Researcher: The starting design is an antibody Fv against an mRNA-degrading endonuclease from Chloroflexota, possibly just one domain of it.

Target: MTECPDRGDLITCYFGDTSGHEQSGYRRALVLSPIVINYPSHLAIVCPTTNQKRGYPFEVDIPEGLKVTGVILVNQLRTVDWSSRNVEIIDHLPKYELSKVQSLIAKLIF

Starting Fv: VH: QVQLVQSGAEVKKPGSSVKVSCKASGGSSGAYYYSWVRQAPGQGLEWMGGIVNAGGVINYAQKFQGRVTITADESTSTAYMELSSLRSEDTAVYYCARQDLSRRSNIVMDIWGQGTMVTVSS VL: DIQMTQSPSTLSASVGDRVTITCRASQSIRTKLAWYQQKPGKAPKLLIYKASTLQSGVPSRFSGSGSGTEFTLTISSLQPDDFATYYCQQYSSKPFTFGGGTKVEIK

Co-folded model of the target and the binder:
Amino acid sequence: MTECPDRGDLITCYFGDTSGHEQSGYRRALVLSPIVINYPSHLAIVCPTTNQKRGYPFEVDIPEGLKVTGVILVNQLRTVDWSSRNVEIIDHLPKYELSKVQSLIAKLIF
Amino acid sequence: QVQLVQSGAEVKKPGSSVKVSCKASGGSSGAYYYSWVRQAPGQGLEWMGGIVNAGGVINYAQKFQGRVTITADESTSTAYMELSSLRSEDTAVYYCARQDLSRRSNIVMDIWGQGTMVTVSS
Amino acid sequence: DIQMTQSPSTLSASVGDRVTITCRASQSIRTKLAWYQQKPGKAPKLLIYKASTLQSGVPSRFSGSGSGTEFTLTISSLQPDDFATYYCQQYSSKPFTFGGGTKVEIK
Repeated sequence: MTECPDRGDLITCYFGDTSGHEQSGYRRALVLSPIVINYPSHLAIVCPTTNQKRGYPFEVDIPEGLKVTGVILVNQLRTVDWSSRNVEIIDHLPKYELSKVQSLIAKLIF
Repeated sequence: QVQLVQSGAEVKKPGSSVKVSCKASGGSSGAYYYSWVRQAPGQGLEWMGGIVNAGGVINYAQKFQGRVTITADESTSTAYMELSSLRSEDTAVYYCARQDLSRRSNIVMDIWGQGTMVTVSS
Repeated sequence: DIQMTQSPSTLSASVGDRVTITCRASQSIRTKLAWYQQKPGKAPKLLIYKASTLQSGVPSRFSGSGSGTEFTLTISSLQPDDFATYYCQQYSSKPFTFGGGTKVEIK
């Protein structure tokens, strides 16, 4: 069932039509953009997650006890059309880890 | 208990414009979407567009694109809808309705304004 | 755009009757369907969302069912307060669209 994602949500989403180093296929992801942007635009900015930890500085650990495991790939942020995909909200990232992700995004872009 | 209070009825000539206000009383904190819905006499409901309370991205139904302007003023908790180039078929009651974005997947119009009658006559 | 077709357009019923109103979407909206009640001169009032979930304060004689493209609103035992016009509305995608309405009249 498609749900409007909000910042901090951990979702399932399909990442098709990728090339190179991008993650593709059906993936879990962290939502970065807030619902006040996502709802009217039909778009969300997300970072995919993976269980394949490599220890790279752009990886943020997902804490124990969540329905999503592994790491968040901060350098693989992208925009998705959440309204046309089968987006499901499955958990929510705690504030501390979300702040770490936001700090890394700031370093990547500024 | 939040109420949406709309501006009063208006009588307009063809070719003119009308601007309807919708003020949320009793609470403006939070993430809300305001929709505009009209109803011609004896007819059904027609969604015109909407905006988040903080402003930004505006949604317009394609039928009204180019004639409708929707705005919001967060400091006064007020949304506005302006319809230009009025025609007789624009005679209708214009409603604002609020949608609470915190409801996530069930963002429905659970609070409605009292409606504003706009009559367009030559 | 998703078209919503509502039937019947008018329905005559007596107090105590079971009333069923149907709504069809031109494409799947899953369960993103709301039902509204409107009395003359008044704004619509939300009755049901998510096809079958009752809004707070709505009497239990109202129920909704359906998913995908076919939906029903049922009033199990019609009361005098229930003579009104009923609208379905999809909120799956913008533009939001409403059914044409069902006027429930006494008789």

How does it sit?

Modeller: The structures, and whether an edit strengthens, weakens or preserves binding, all come from computation rather than measurement. Numbering is sequential along each chain. H: and L: mark the antibody's heavy and light chains, and unprefixed residues are the target's.

The Fv covers a helical stretch. H:Tyr33 and H:Ile107 lie against Tyr39, H:Val52 against Val36 and Pro40, H:Val57 against Pro40, and H:Leu101 against Ile35, Val36 and Tyr39. H:Gln99, H:Asn59 and L:Lys94 add hydrogen bonds there. Nearby, H:Arg104 forms a salt bridge with Asp9, while L:Arg30 and L:Lys32 reach Thr2.

Researcher: Is H:p.Asn59Gly something I'd regret ordering, binding-wise?

Modeller: Probably; predicted binding gets far worse. In CDR-H2, the asparagine rests on Pro40 and hydrogen-bonds to its backbone. Glycine has no side chain for either job and may loosen the loop. The mutant cannot be placed reliably on the target.

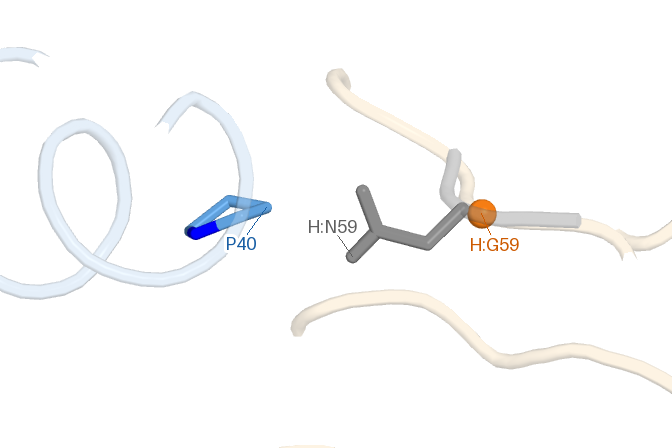
H:p.Asn59Gly beside Pro40, with the old side chain in gray, the new in orange and target residues in blue. Here and below, any dashes link polar atoms that lie close in one sampled model; the text goes by what most predictions agree on, which may be fewer bonds.

Researcher: Is H:p.Asn59Asp/L:p.Arg30Asn/L:p.Lys94Leu a gain or a loss?

Modeller: A predicted loss, again with no dependable pose. Aspartate lacks the amide that can donate to Pro40's carbonyl. L:Arg30 had been bonding to Thr2 and Asn86, and L:Lys94 to Tyr39's backbone, which a leucine side chain cannot do. Any of these could matter.

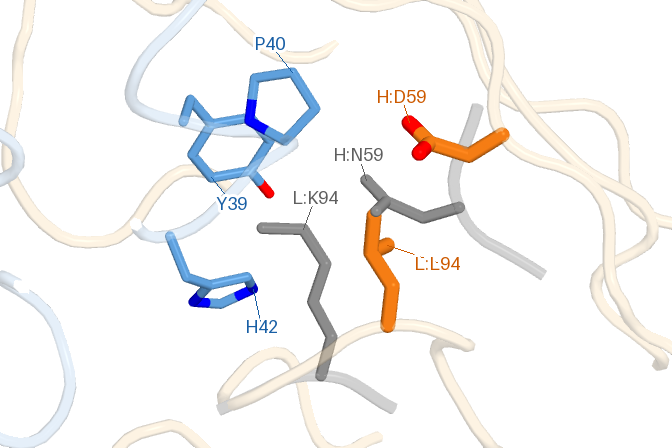
L:p.Lys94Leu and H:p.Asn59Asp near Tyr39, Pro40 and His42.

Researcher: Is the L:p.Ser93Arg mutant worse at binding than the parent sequence?

Modeller: No, it's predicted to be better, and becomes the parent sequence. This CDR-L3 serine makes no lasting contact. Arginine stretches along His42, pairs with Asp81 and hydrogen-bonds to Ser83, so length and positive charge seem to suit that patch. Backbone hydrogen bonds also appear from H:Arg104 to Cys4 and from L:Lys94 to His42.

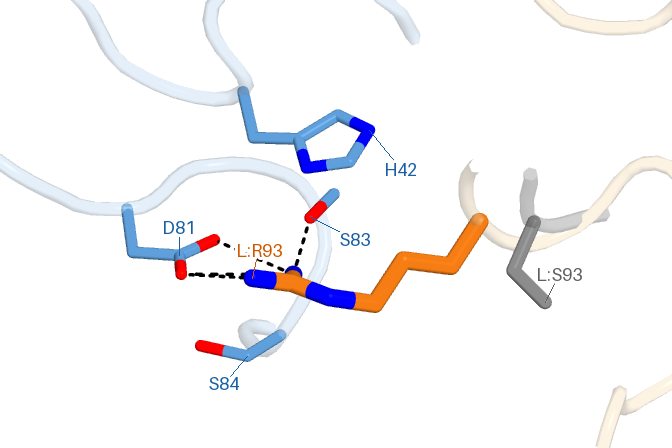
L:p.Ser93Arg with His42, Asp81, Ser83 and Ser84.

Researcher: Quick question: does H:p.Ala54Val make it bind better?

Modeller: Yes, computed binding goes up, and the edit is kept. The CDR-H2 alanine has no regular partner, and valine only grazes Val36. Extra hydrophobic surface may help, but so faint a contact hardly explains the gain.

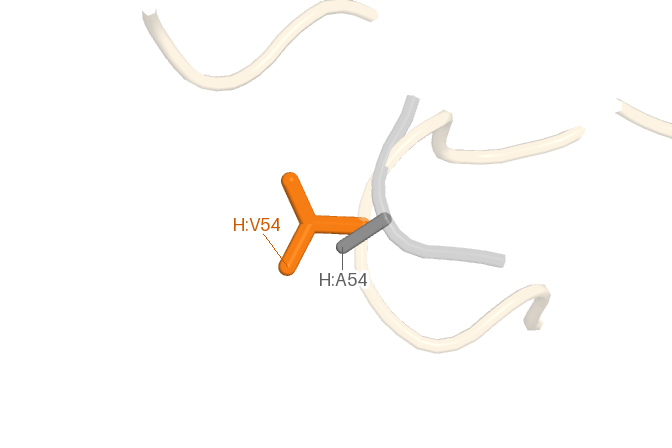
H:p.Ala54Val, with no target residue close enough to draw.

Researcher: What's the effect of H:p.Ser105Pro/H:p.Asn106Lys/L:p.Arg30Gly/L:p.Ser92Lys?

Modeller: Positive, by prediction, so all four carry forward. H:Ser105 rests on Glu3, whereas proline brushes Met1 and Glu3 and might stiffen CDR-H3. H:106 stays off the target, and L:92 skims Ser83 either way. Glycine gives up what are by now only glancing contacts from L:Arg30. H:Arg104 gains Ile35 but loses its backbone-to-backbone bond with Cys4. The contacts offer no clear explanation, and no single edit can take the credit.

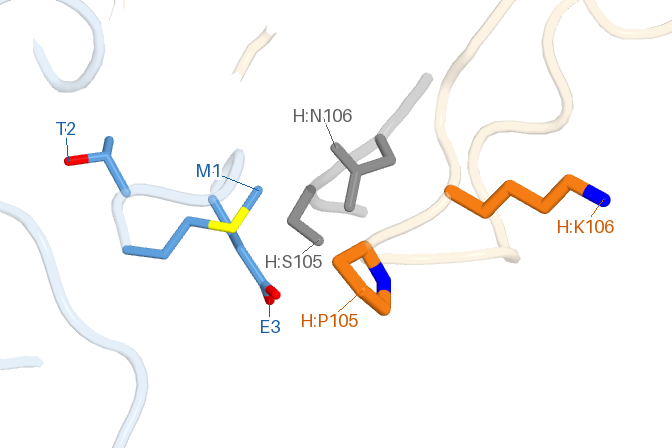
H:p.Ser105Pro and H:p.Asn106Lys near Met1, Thr2 and Glu3.

Researcher: Would I regret ordering H:p.Arg104Ser?

Modeller: Probably; binding is expected to weaken. This CDR-H3 arginine pairs with Asp9, hydrogen-bonds to Cys4's backbone and lies against Ile35 and Ile89. Serine, short and uncharged, merely brushes Glu3 and Cys4. The site apparently rewards both reach and charge.

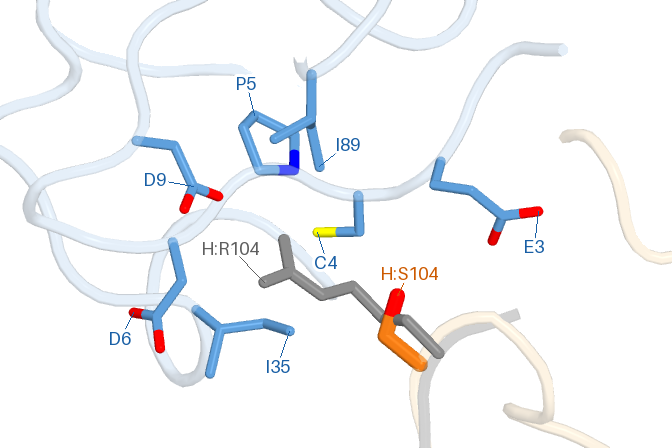
H:p.Arg104Ser among Glu3, Cys4, Asp9, Ile35 and Ile89.

Researcher: In your view, is H:p.Ser102Glu a gain or a loss?

Modeller: Seemingly neither; it's a predicted wash, and the parent sequence stays. Neither serine nor glutamate holds a target contact from this CDR-H3 position. H:Arg104 and H:Pro105 settle against Met1, and H:Ile107 against Glu3, without evident benefit.

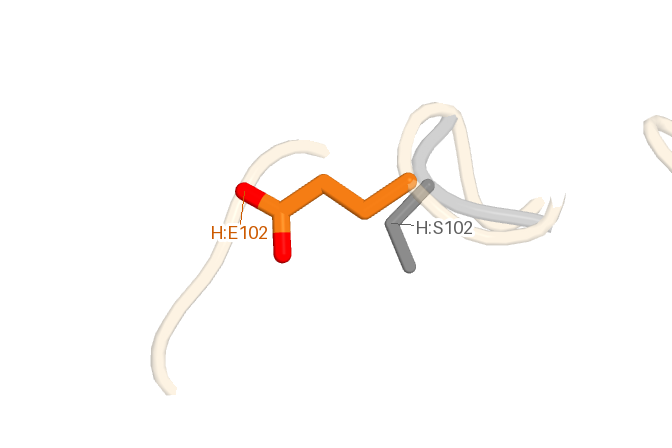
H:p.Ser102Glu, with no target residue near enough to show.

Researcher: Does H:p.Arg104Ile/L:p.Arg93Lys/L:p.Phe96Tyr bind worse than the parent sequence?

Modeller: Yes, far worse in the prediction, and its placement is uncertain. Isoleucine cannot pair with Asp9. Lysine keeps a charge for Asp81 but has less reach and fewer hydrogen-bonding options than arginine. Tyrosine adds a hydroxyl where L:Phe96 just grazes Tyr39. Losing H:Arg104 is a plausible contributor, given the serine result, but the edits can't be separated.

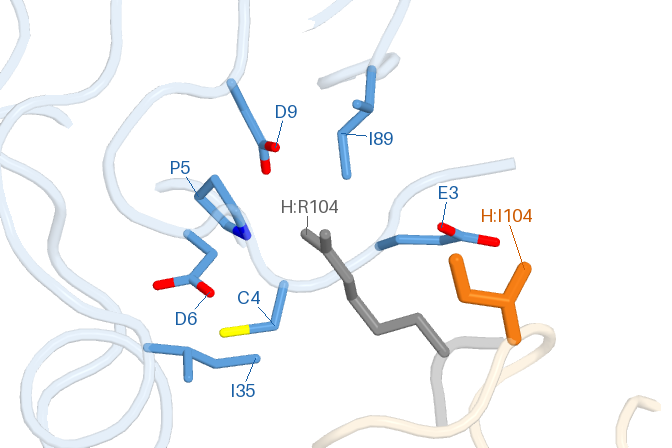
H:p.Arg104Ile laid onto the parent sequence's pose, near Cys4, Asp9, Ile35 and Ile89.

Researcher: Does H:p.Val52Ile improve binding?

Modeller: No, modelled binding stays about the same, so valine remains. Both branched hydrophobic residues sit against Val36 and Pro40, suggesting that the extra carbon fits but adds little. H:Pro105 picks up Met1 and H:Ile107 picks up Glu3, again to no clear advantage.

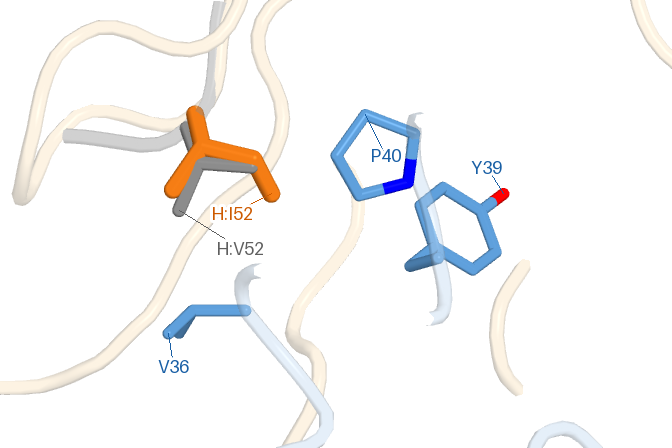
H:p.Val52Ile beside Val36, Tyr39 and Pro40.

Researcher: What does H:p.Pro105Ser/L:p.Gly30Asn/L:p.Arg93Tyr do to binding?

Modeller: The predicted effect is strongly negative. Tyrosine rests on Ser84 and abandons arginine's contacts with His42, Asp81 and Ser83. The other edits alter only faint contacts, with serine brushing Glu3 and asparagine Thr2. The lost salt bridge is my main suspect, though removing proline could also relax CDR-H3.

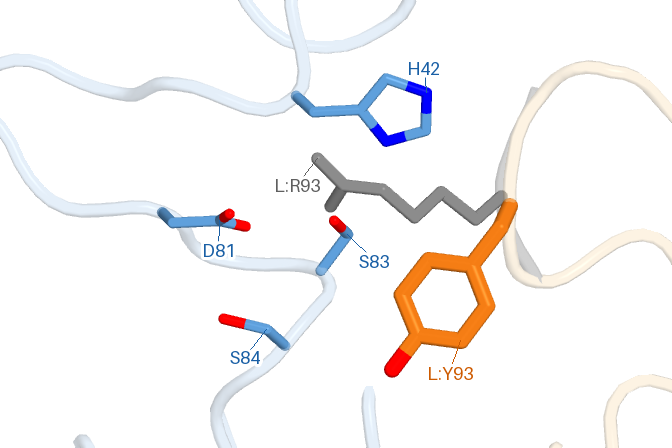
L:p.Arg93Tyr with His42, Asp81, Ser83 and Ser84.

Researcher: Is H:p.Ala31Lys/H:p.Gln99Leu/H:p.Ser102Glu an order I'd regret?

Modeller: No, it improves predicted binding and becomes the parent sequence. In CDR-H1, lysine lies against Val36, which alanine only skims. In CDR-H3, leucine trades glutamine's hydrogen bond to Tyr39 for nonpolar contact with that residue. H:Glu102 still has no partner, and the extra Met1 and Glu3 contacts match those seen when it was neutral alone. That points toward better hydrophobic coverage from H:Lys31, H:Leu99 or both.

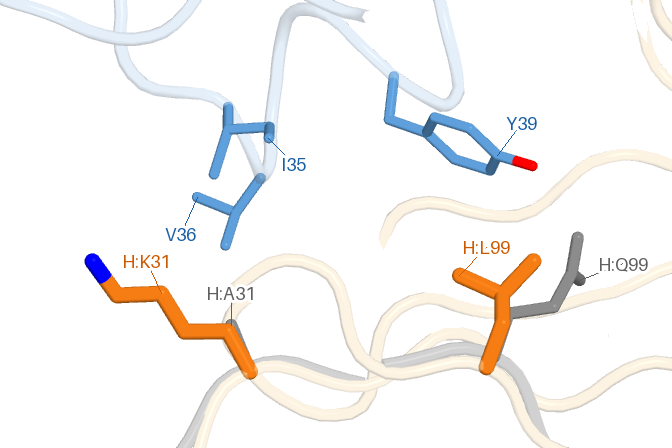
H:p.Ala31Lys and H:p.Gln99Leu near Ile35, Val36 and Tyr39.

Researcher: Gain or loss for H:p.Ile58Pro/L:p.Lys32Arg/L:p.Arg93Trp?

Modeller: A large loss, as modelled. Tryptophan covers His42 and Ser84 but forfeits the Asp81 salt bridge and Ser83 hydrogen bond. L:Lys32 had bonded to Thr2's backbone and paired with Glu3; arginine instead leans on Thr2 and bonds to Ser83's backbone. CDR-H3 also shifts away from Met1. H:58 contacts the target in neither form, though proline could distort the backbone beside H:Asn59. Lost charge pairing is a likely factor, but isn't isolated.

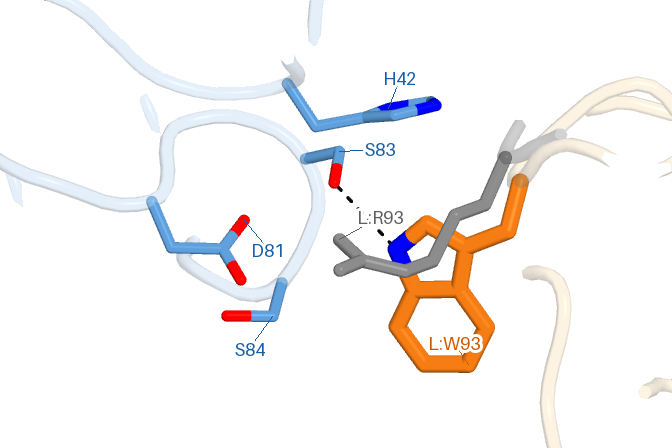
L:p.Arg93Trp with His42, Asp81, Ser83 and Ser84.

Researcher: Is H:p.Leu99Ala worse than the parent sequence?

Modeller: Yes, it's predicted to be worse. Leucine reaches Tyr39, while alanine has no lasting target contact and probably leaves a gap. This supports filling that space, although it doesn't show that leucine alone beats glutamine.

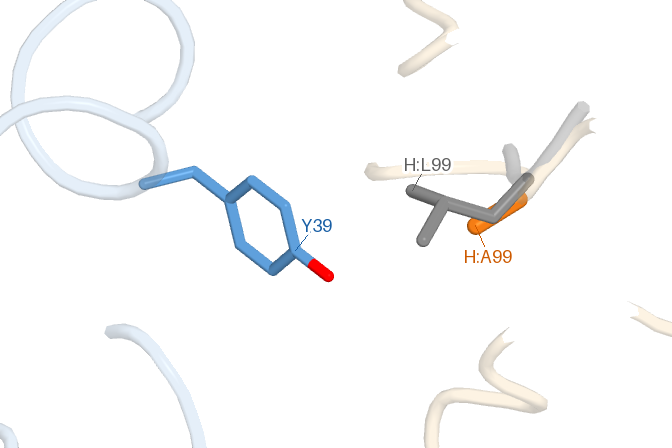
H:p.Leu99Ala beside Tyr39.

Researcher: Does H:p.Tyr33Trp/H:p.Val52Ile/H:p.Leu99His/H:p.Pro105Glu bind better?

Modeller: No, it's expected to bind far worse, and no trustworthy pose emerges. Bulkier tryptophan and more polar histidine both replace residues lying against Tyr39, which might spoil the fit. Glutamate replaces the proline on Met1, putting negative charge near Glu3. H:p.Val52Ile was tolerated alone earlier, so suspicion falls mainly on the others.

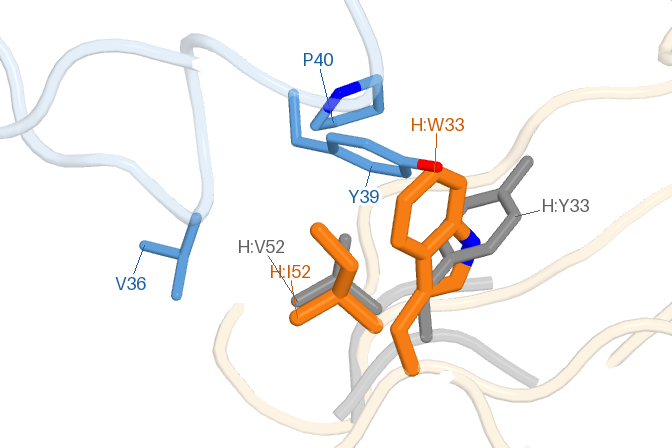
H:p.Val52Ile and H:p.Tyr33Trp laid onto the parent sequence's pose, near Val36, Tyr39 and Pro40.

Researcher: Briefly, what's the effect of H:p.Asn59His?

Modeller: Sharply negative, by computation. Histidine only brushes Pro40 and loses the hydrogen bond to its backbone, and L:Lys94 drops a hydrogen bond to His42. With glycine also faring badly, the position seems to need asparagine's particular size and donor geometry.

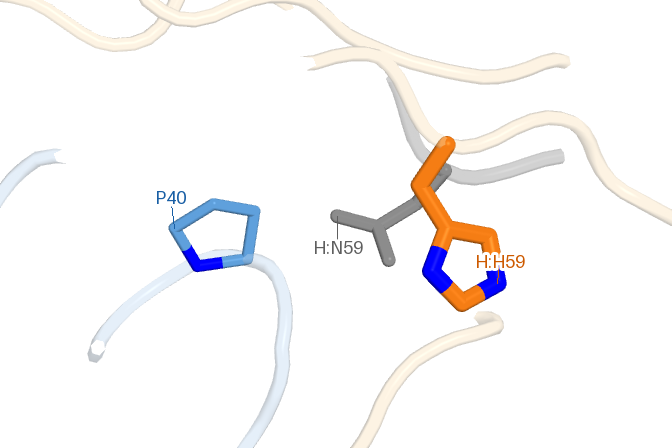
H:p.Asn59His beside Pro40.

Researcher: Would I regret H:p.Val52Asn/H:p.Val57Trp/L:p.Lys94Phe?

Modeller: Probably; predicted binding falls a long way. Asparagine exchanges nonpolar contact with Val36 and Pro40 for a bond to Val36's backbone. Tryptophan keeps H:Val57's contact with Pro40, bonds to its backbone and reaches Ser41. Phenylalanine still lies on Tyr39, Pro40 and His42, but loses L:Lys94's hydrogen bonds to Tyr39 and His42. CDR-H3 also sheds contacts with Met1 and Glu3 while gaining Ile89. The new bonds apparently don't repay the losses, though the blame can't be assigned to one edit.

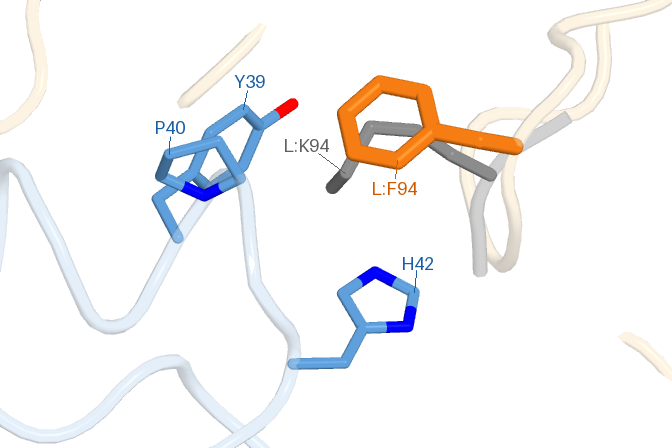
L:p.Lys94Phe with Tyr39, Pro40 and His42.

Researcher: Which design comes out best overall?

Modeller: The one carrying H:p.Ala31Lys/H:p.Ala54Val/H:p.Gln99Leu/H:p.Ser102Glu/H:p.Ser105Pro/H:p.Asn106Lys and L:p.Arg30Gly/L:p.Ser92Lys/L:p.Ser93Arg. It is predicted to bind far better than the starting design, and its interface is modelled with confidence.

Final Fv: VH: QVQLVQSGAEVKKPGSSVKVSCKASGGSSGKYYYSWVRQAPGQGLEWMGGIVNVGGVINYAQKFQGRVTITADESTSTAYMELSSLRSEDTAVYYCARLDLERRPKIVMDIWGQGTMVTVSS VL: DIQMTQSPSTLSASVGDRVTITCRASQSIGTKLAWYQQKPGKAPKLLIYKASTLQSGVPSRFSGSGSGTEFTLTISSLQPDDFATYYCQQYKRKPFTFGGGTKVEIK

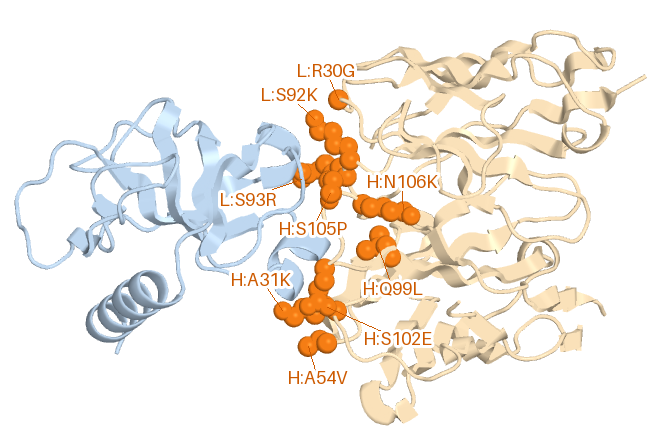
The final complex, with the target in pale blue, the binder in pale orange and side chains that differ from the start as orange spheres.

Researcher: What does this target want from a binder?

Modeller: The predictions favor snug nonpolar coverage of Ile35, Val36, Tyr39 and Pro40. Leucine serves at H:99, and valine or isoleucine at H:52, alongside H:Tyr33, H:Val57 and H:Leu101. They also favor precise hydrogen bonding to the backbone there, from asparagine at H:59 and probably lysine at L:94.

On the flanks, they favor long, positive side chains facing acidic residues: H:Arg104 with Asp9, L:Arg93 with Asp81 and, less certainly, L:Lys32 with Glu3.

They argue against shrinking H:99 or H:104, or replacing H:Asn59. Aromatics at L:93 or L:94 and polar residues at H:52 also look unpromising, though that evidence comes only from mutants with several edits.